Mutating a nanobody against a bacterial sigma factor

The target was a sigma-70 family RNA polymerase sigma factor from a Saprospiraceae bacterium, possibly just one domain of it.

Target sequence: MKPEELEALDLLRQEFKLEFAADPDLNQIIEQLADQVAYYLEHKPDLLFSYFYRMDIDEQDVAHVLNFPQEEPVNILLAKMIFYRQVARAQTKLHYRQSPIEWDFQDDPYSS

Starting nanobody, numbered sequentially: EVQLVESGGGVVQPGGSLRLSCAASGSDSVSIIMAWYRQAPGKQRELVALISANGPTESADSVKGRFTISRVNAKDTVYLQMNSLRPEDTALYYCYMSRYRGGRLEDYWGQGTLVTVSS

In silico complex, binder last:
Amino acid sequence: MKPEELEALDLLRQEFKLEFAADPDLNQIIEQLADQVAYYLEHKPDLLFSYFYRMDIDEQDVAHVLNFPQEEPVNILLAKMIFYRQVARAQTKLHYRQSPIEWDFQDDPYSS
Amino acid sequence: EVQLVESGGGVVQPGGSLRLSCAASGSDSVSIIMAWYRQAPGKQRELVALISANGPTESADSVKGRFTISRVNAKDTVYLQMNSLRPEDTALYYCYMSRYRGGRLEDYWGQGTLVTVSS
């Protein structure tokens, strides 16, 4: 898995208390996350919707999945949205660590 | 089985107010969304207002500022407060509920309550 995917998995494991055997593939991650999404959709949807808000997951995309027929199950689609949102957040975090922009450090004393 | 029971419809003059209510019966499950839809004669059914499980609401542009949806979570009861009613608000108003159960989305509709705004 890519570094940003590993970071996303680590965060989601804590947030949703996911448990995997060693070295899960992306399908296994999505399926276990989708099982958790199904649990929250059925029993605690208010918590799941609040999570979508905190993650900046597009409300129109969520509404579309919930209101229109889809070829994949709803919980799978929402789990993919959650996972890839976390990947995007991790990608931004890793890019910042590697970006030379902040090393311009030397900043430009502009500086001037 | 879930049944939606609507009340509060009637005849009112323009500028008047009505409050619709809808109670879900026969279910211990929580809903994902509750909403009000309406259908005027010769028109397609349209969304009026919805309320999500975490509390946020949305309304159609045609009713913003005049209609307010609210909800009592513990009873799956939803209200629609309709103020400043206009003749074009005349329609059959339907309560709607969705929930996720047994691995799928389930949709429930009420029978509708008629609102007539007559000058």
């Amino acid at each position: 898995m890519k570094p940003e995917e590993l970071e996303a998995l680590d965060l989601l494991r804590q947030e949703f208390k996911l448990e995997f055997a060693a070295d899960p593939d992306l399908n296994q991650i999505i399926e276990q996350l989708a099982d958790q999404v199904a649990y929250y959709l059925e029993h605690k949807p208010d918590l799941l919707f609040s999570y979508f808000y905190r993650m900046d997951i597009d409300e129109q995309d969520v509404a579309h999945v919930l209101n229109f027929p889809q070829e994949e199950p709803v919980n799978i689609l929402l789990a993919k949205m959650i996972f890839y949102r976390q990947v995007a957040r991790a990608q931004t975090k890793l890019h910042y660590r590697q970006s030379p922009i902040e090393w311009d450090f030397q900043d430009d004393p502009y500086s001037s | 089985e879930v049944q939606l029971v609507e009340s509060g419809g009637g005849v009112v003059q323009p500028g008047g107010s009505l409050r619709l209510s809808c109670a879900a019966s026969g279910s211990d499950s929580v809903s994902i969304i509750m909403a009000w839809y309406r259908q005027a004669p010769g028109k397609q059914r349209e969304l009026v207002a919805l309320i999500s499980a975490n509390g946020p609401t949305e309304s159609a542009d045609s009713v913003k500022g005049r209609f307010t949806i609210s909800r009592v979570n513990a009873k799956d009861t939803v209200y629609l407060q309709m103020n400043s009613l206009r003749p074009e608000d005349t329609a059959l108003y339907y309560c709607y509920m969705s929930r996720y159960r047994g691995g799928r989305l389930e949709d429930y509709w009420g029978q509708g309550t008629l609102v007539t705004v007559s000058s």

Nothing here was measured: all structures and effects on binding came from a prediction model.

With the starting nanobody as the reference, the first mutant changed Asn54 to Gln in CDR2, and Tyr100 to Trp and Arg101 to Ile in CDR3. Asn54 had rested on the target's Asp46 and Phe49, and Tyr100 on its Ala38, Leu41 and Glu42, while Arg101 only grazed Glu42. Predicted affinity was far lower. No reliable binding pose emerged, so there were no new contacts to explain the loss.

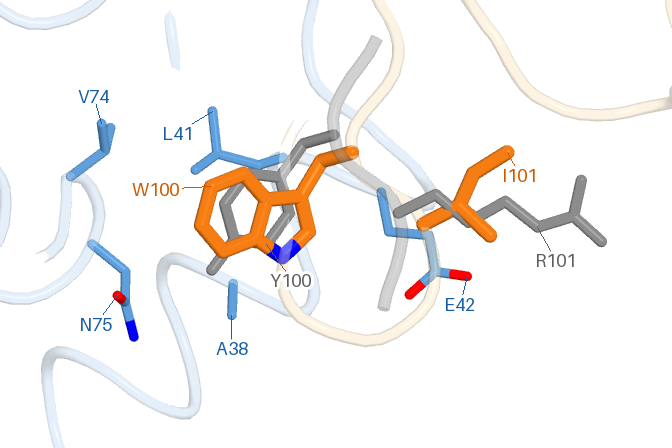
Tyr100 to Trp and Arg101 to Ile, with old side chains in gray, new ones in orange, and target residues including Ala38, Leu41 and Glu42 in blue. These views use one predicted model apiece and draw its polar contacts as dashes; some don't hold up in repeat predictions, and the text doesn't count them.

Tyr100 to Trp was next paired with Ile32 to Phe, in CDR1, where the isoleucine had touched the target's Phe49 and Leu66. The predicted effect was strongly negative, and the pose was again uncertain. Either larger side chain may have crowded an already occupied surface.

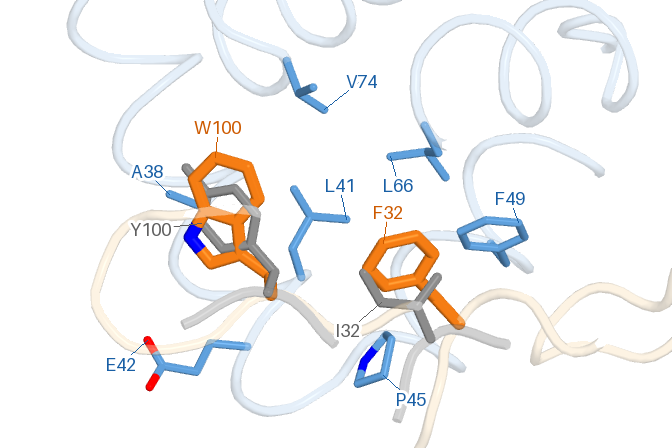
Tyr100 to Trp and Ile32 to Phe, with the target's Leu41, Phe49 and Leu66.

Another mutant combined Tyr100 to His with Gly102 to Glu. The glycine had lightly touched the target's Glu42. This pair was expected to reduce affinity sharply. The model could not place it with confidence, though a new carboxylate near Glu42 could plausibly be repelled.

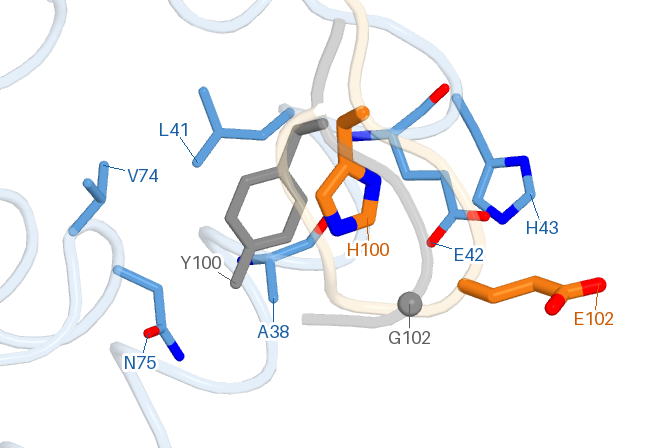
Tyr100 to His and Gly102 to Glu, overlaid on the reference pose by the target's Leu41 and Glu42.

Val30 to Ile and Leu105 to Phe enlarged hydrophobic residues that had sat on the target's Pro45 and on its Leu66 and Val74, respectively. Together they were predicted to be very harmful. With no trustworthy pose, a poor steric fit was only a guess.

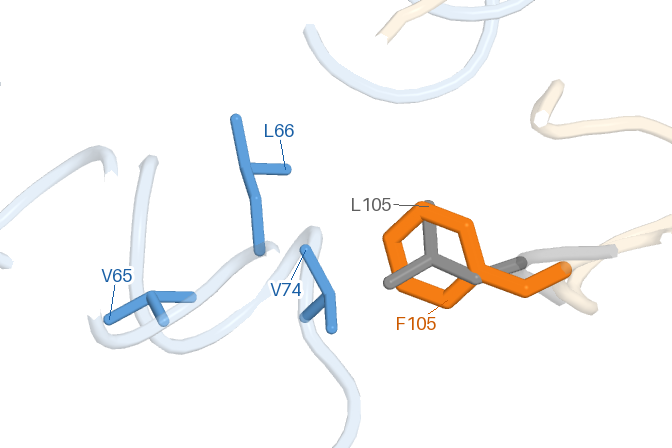
Leu105 to Phe, with the target's Val65, Leu66 and Val74.

Then came Ile32 to Asn, Ser52 to Thr and Tyr100 to Phe. Ser52, in CDR2, had shared the target's Phe49 with Ile32. Predicted affinity fell steeply, and the binding mode was unresolved. A polar amide suits Phe49 and Leu66 poorly, so this mutant could not show whether the tyrosine's hydroxyl mattered.

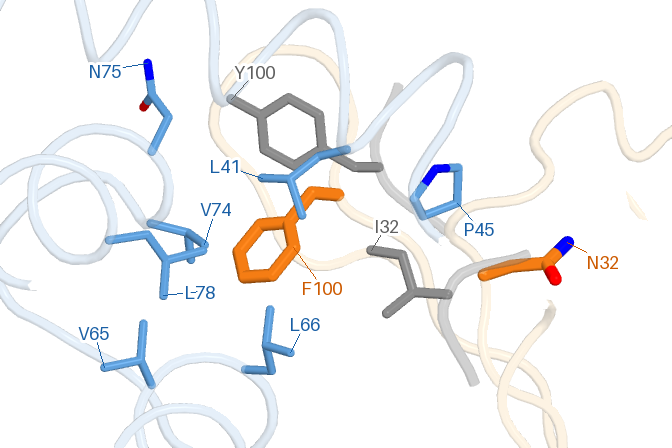
Tyr100 to Phe and Ile32 to Asn, overlaid on the reference pose by the target's Leu41, Leu66 and Asn75.

Ser31 to Thr, Ile32 to Val and Ser52 to Val altered a residue that skimmed the target's Pro45 and both of those on Phe49. The predicted effect was negative. No dependable contacts were available, but the shorter valine at 32 may have covered less hydrophobic surface.

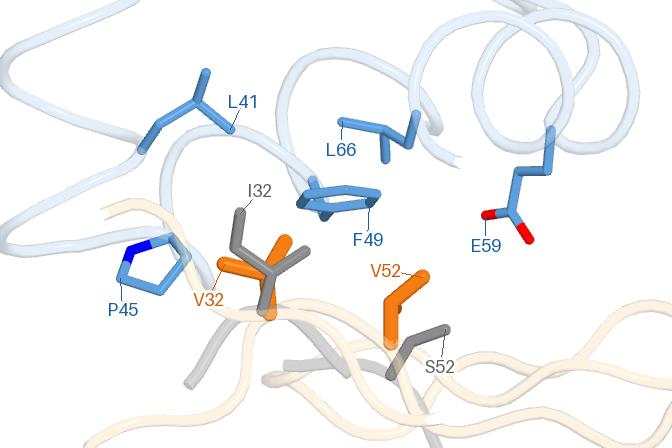
Ile32 to Val and Ser52 to Val, with the target's Phe49 and Leu66.

Ile33 to Asn, Ala53 to His and Tyr100 to Thr followed. Ile33 had just reached the target's Asn67, and Ala53 had lain against its Pro45 and Asp46. The combination was expected to reduce affinity greatly and gave no convincing pose. Histidine may have been too large for the alanine's spot, or threonine too small to replace a ring.

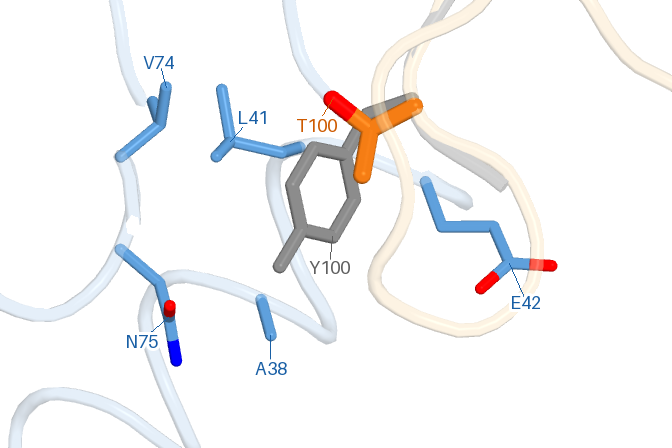
Tyr100 to Thr, overlaid on the reference pose by the target's Ala38, Leu41 and Glu42.

Ser52 to Pro and Arg101 to Tyr replaced the serine on the target's Phe49 and the arginine at the edge of Glu42. Predicted affinity was lower. Proline restricts the backbone and might have distorted CDR2, though the pose was too uncertain to tell.

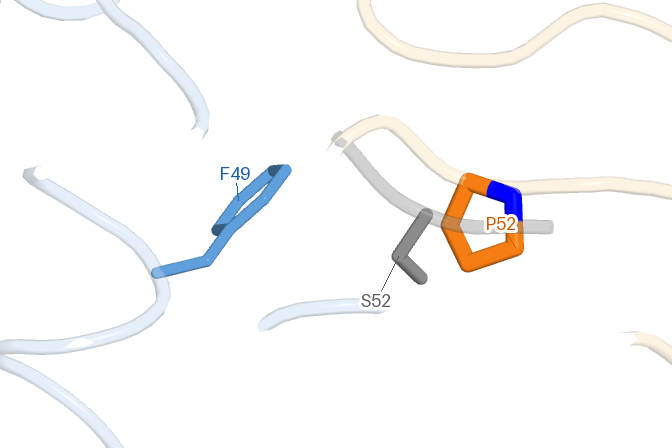
Ser52 to Pro, with the target's Phe49.

The next mutant carried Val30 to Ser and Ser31 to Leu, both by the target's Pro45, and Asn54 to Gly, over Asp46 and Phe49. It was predicted to be harmless, with no clear gain, and the reference stayed. Ser30 and Leu31 made only glancing contacts, and Ile32 lost Phe49, but the Gly54 backbone hydrogen-bonded to Asp46. That bond may have offset the lost packing.

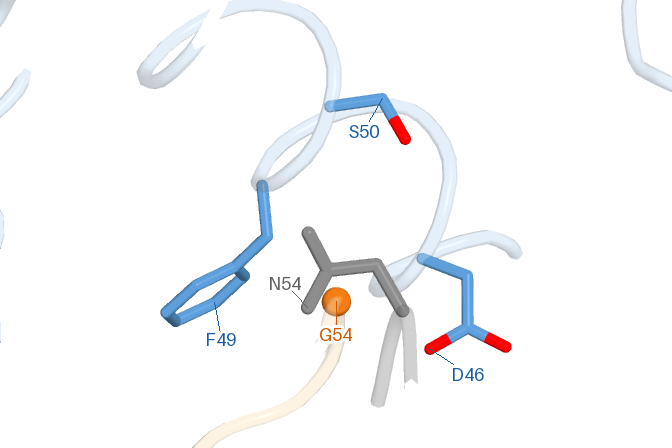
Asn54 to Gly, with the target's Asp46, Phe49 and Ser50.

Tyr100 to Asp and Arg101 to Ser changed neighbors that had both touched the target's Glu42. The predicted effect was heavily negative, without a credible pose. Adding an acid and removing a base beside a glutamate was probably unfavorable, as was losing the ring.

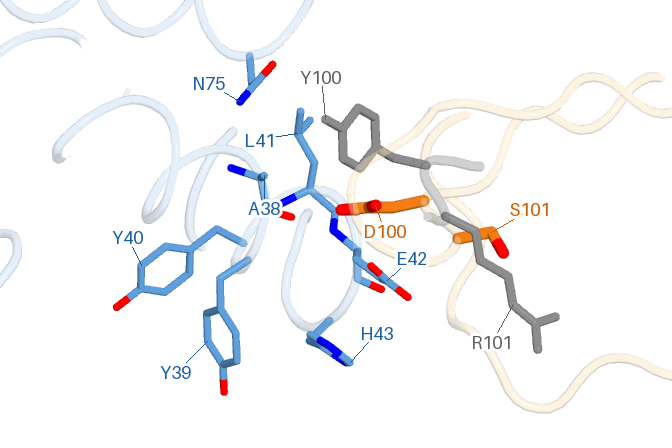
Tyr100 to Asp and Arg101 to Ser, overlaid on the reference pose by the target's Leu41 and Glu42.

Tyr100 to Arg and Gly102 to Arg instead introduced positive charge at positions facing the target's Glu42. Predicted affinity was much lower, and no pose could be trusted. Complementary charge apparently could not make up for the tyrosine's packing or the glycine's flexibility.

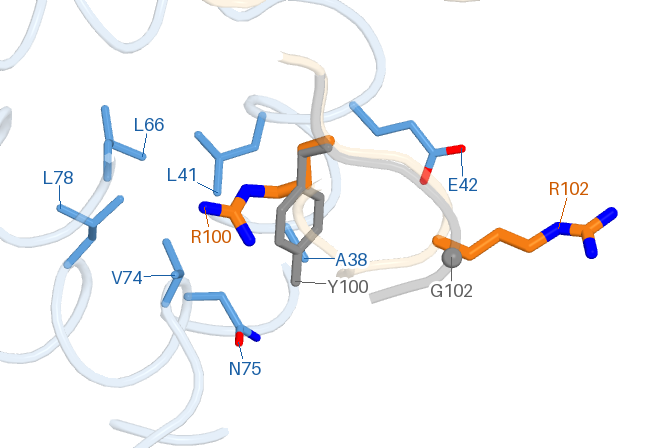
Tyr100 to Arg and Gly102 to Arg, overlaid on the reference pose by the target's Ala38, Leu41 and Glu42.

In CDR2, Ser52 to Phe was combined with Pro56 to Ile. The serine had touched only the target's Phe49, and the proline had no consistent partner. The predicted effect was strongly positive, and this mutant became the reference. Phe52 spanned the target's Phe49, Glu59 and Ala63, while Ile56 reached Tyr53. Nearby, Ile32 picked up Leu41, Asn54 hydrogen-bonded to the Phe49 backbone, and the nanobody's Glu58 met Glu59. Burying more hydrophobic surface likely helped, although neither mutation was tested alone.

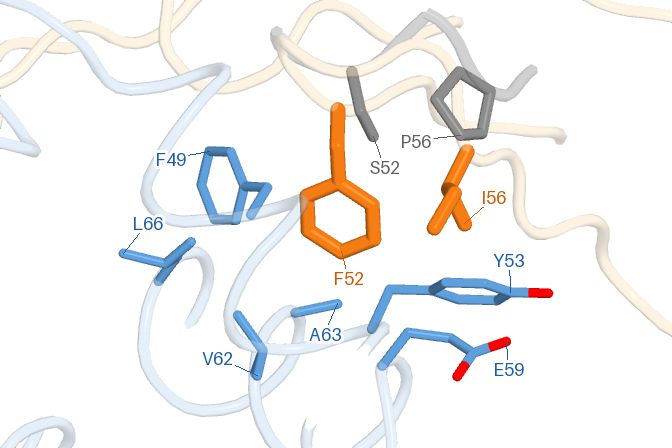
Ser52 to Phe and Pro56 to Ile, with the target's Phe49, Tyr53, Glu59 and Ala63.

On this background came Ser31 to Asn, at the margin of the target's Pro45, and Tyr100 to Pro, whose ring by then touched Val74 as well as Ala38, Leu41 and Glu42. The pair was predicted to be severely harmful and left the pose undetermined. Proline probably could not fill the tyrosine's place, and may have bent CDR3.

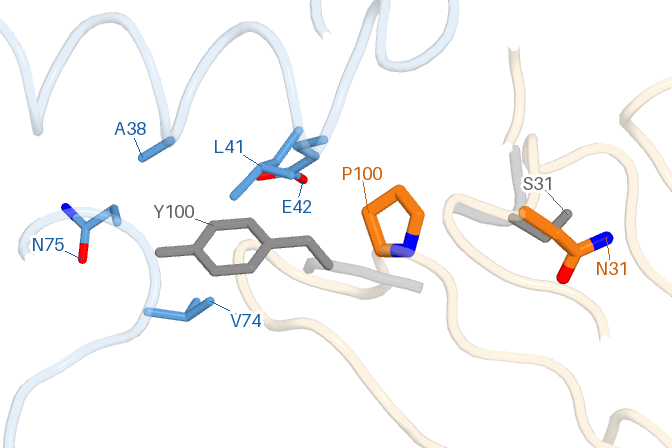
Tyr100 to Pro and Ser31 to Asn, overlaid on the reference pose by the target's Ala38, Leu41 and Val74.

Phe52 to Met and Asn54 to Met replaced the ring on the target's Phe49, Glu59 and Ala63 and the amide bonded to the Phe49 backbone. These were expected to reduce affinity. Met54 lay along Asp46, Phe49 and Ser50, trading the old hydrogen bond for one from its own backbone to Asp46. Met52 no longer reached Glu59, and both Ile56 and Glu58 lost their partners, suggesting that the flexible chains held CDR2 in place less well.

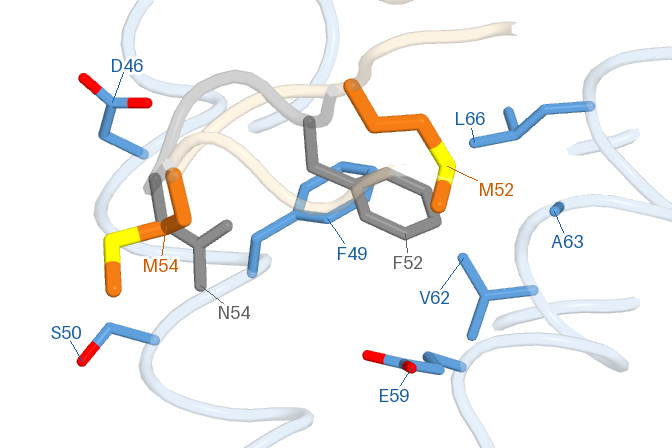
Phe52 to Met and Asn54 to Met, with the target's Asp46, Phe49, Ser50 and Ala63.

Ser29 to Arg, Phe52 to Trp and Glu58 to Ser were tried together. Ser29 had brushed the target's Glu42, while Phe52 and Glu58 had both touched Glu59, the latter despite their like charges. Predicted affinity dropped a long way. Arg29 formed a salt bridge with Glu42, but Ser58 made no lasting contact. Trp52 moved onto Leu66, which Ile32 and Ile33 both lost, and Ala53 lost Phe49. The bulkier ring may have displaced its neighbors, at a cost the salt bridge did not repay.

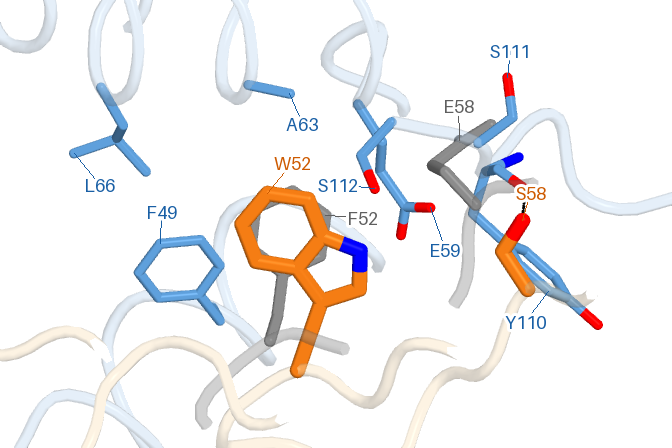
Phe52 to Trp and Glu58 to Ser, with the target's Phe49, Glu59, Ala63 and Leu66.

Ile33 to Gly, Glu58 to Ile and Gly103 to Tyr spanned all three loops. Ile33 had rested on the target's Leu66 and Glu58 against Glu59, while Gly103 had no regular contact. The mutant was expected to enhance affinity and became the reference. Gly33 gave up its contact, but Ile58 lay against Glu59 and Gln60, and Tyr103 hydrogen-bonded to Asp35 and settled on Ala38 and Asn75. The gain probably came from the new CDR3 contacts, from relieving repulsion at 58 while keeping its packing, or from both.

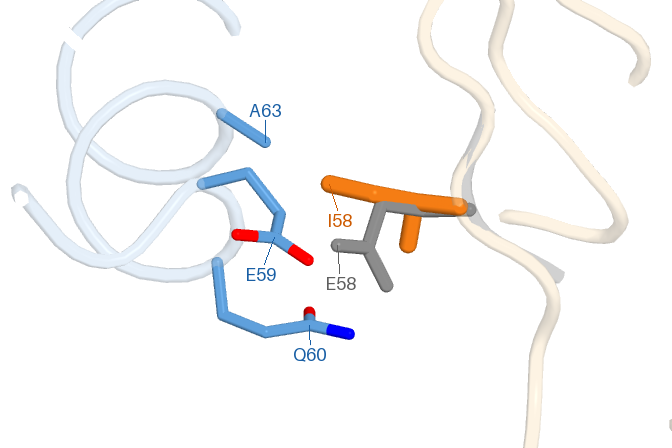
Glu58 to Ile, with the target's Glu59, Gln60 and Ala63.

Val30 to Pro and Ser98 to Leu changed the valine on the target's Pro45 and a CDR3 serine with no stable partner. The predicted effect was neutral, so neither was kept. Pro30 stayed on Pro45 and Leu98 reached Leu66, while Ala53 lost Phe49, perhaps an even trade.

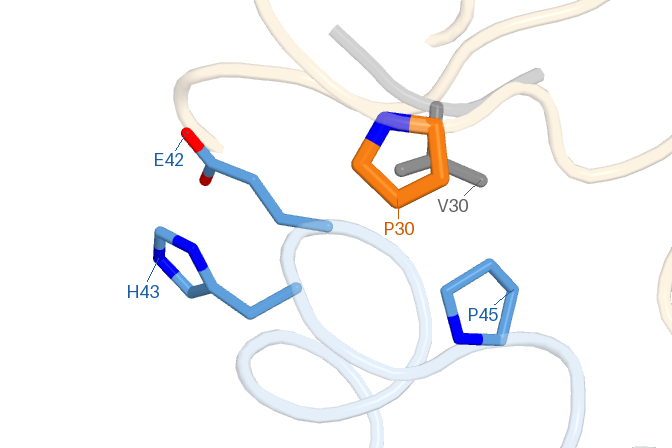
Val30 to Pro, with the target's Glu42, His43 and Pro45.

The best design therefore carried Ile33 to Gly, Ser52 to Phe, Pro56 to Ile, Glu58 to Ile and Gly103 to Tyr. Its predicted affinity was far higher than the starting nanobody's, though confidence in the interface was only moderate.

Final sequence: EVQLVESGGGVVQPGGSLRLSCAASGSDSVSIGMAWYRQAPGKQRELVALIFANGITISADSVKGRFTISRVNAKDTVYLQMNSLRPEDTALYYCYMSRYRGYRLEDYWGQGTLVTVSS

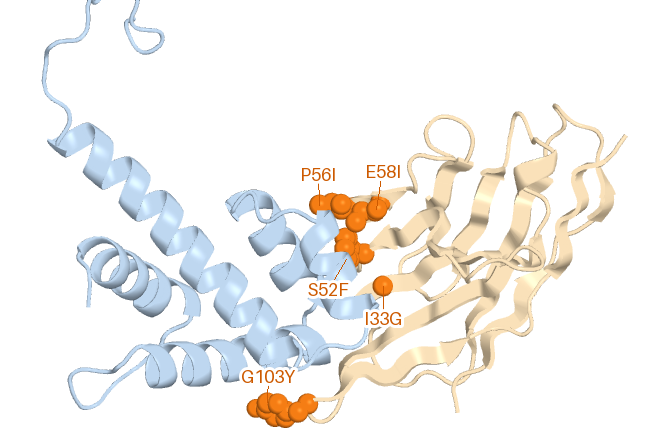
The final complex, with the target in pale blue, the nanobody in pale orange and the changed side chains as orange spheres.

The predictions favored hydrophobic coverage of this target's helices. In the nanobody, that meant Phe52 on the target's Phe49, Val62 and Ala63, Ile32 on Leu41, Pro45, Phe49 and Leu66, Ile56 on Tyr53, and Leu105 on Leu66 and Val74, with a small Ala53 against Pro45 and Asp46. Tyr100 covered Ala38, Leu41 and Glu42 and finished with a hydrogen bond to Asn75. At the acidic edges, the favored design had an uncharged, hydrophobic residue at 58, a tyrosine at 103 bonding to Asp35, and Gly102 bonding to Glu42 through its backbone. Positions 30, 31 and 54 looked more tolerant.

The predictions argued against replacing Tyr100, Ile32 or Leu105, and against methionine or tryptophan in place of Phe52, although each of those mutations came with others. Acids near the target's Glu42 and Glu59 also looked worth avoiding, and added positive charge was no substitute for side chains that fit.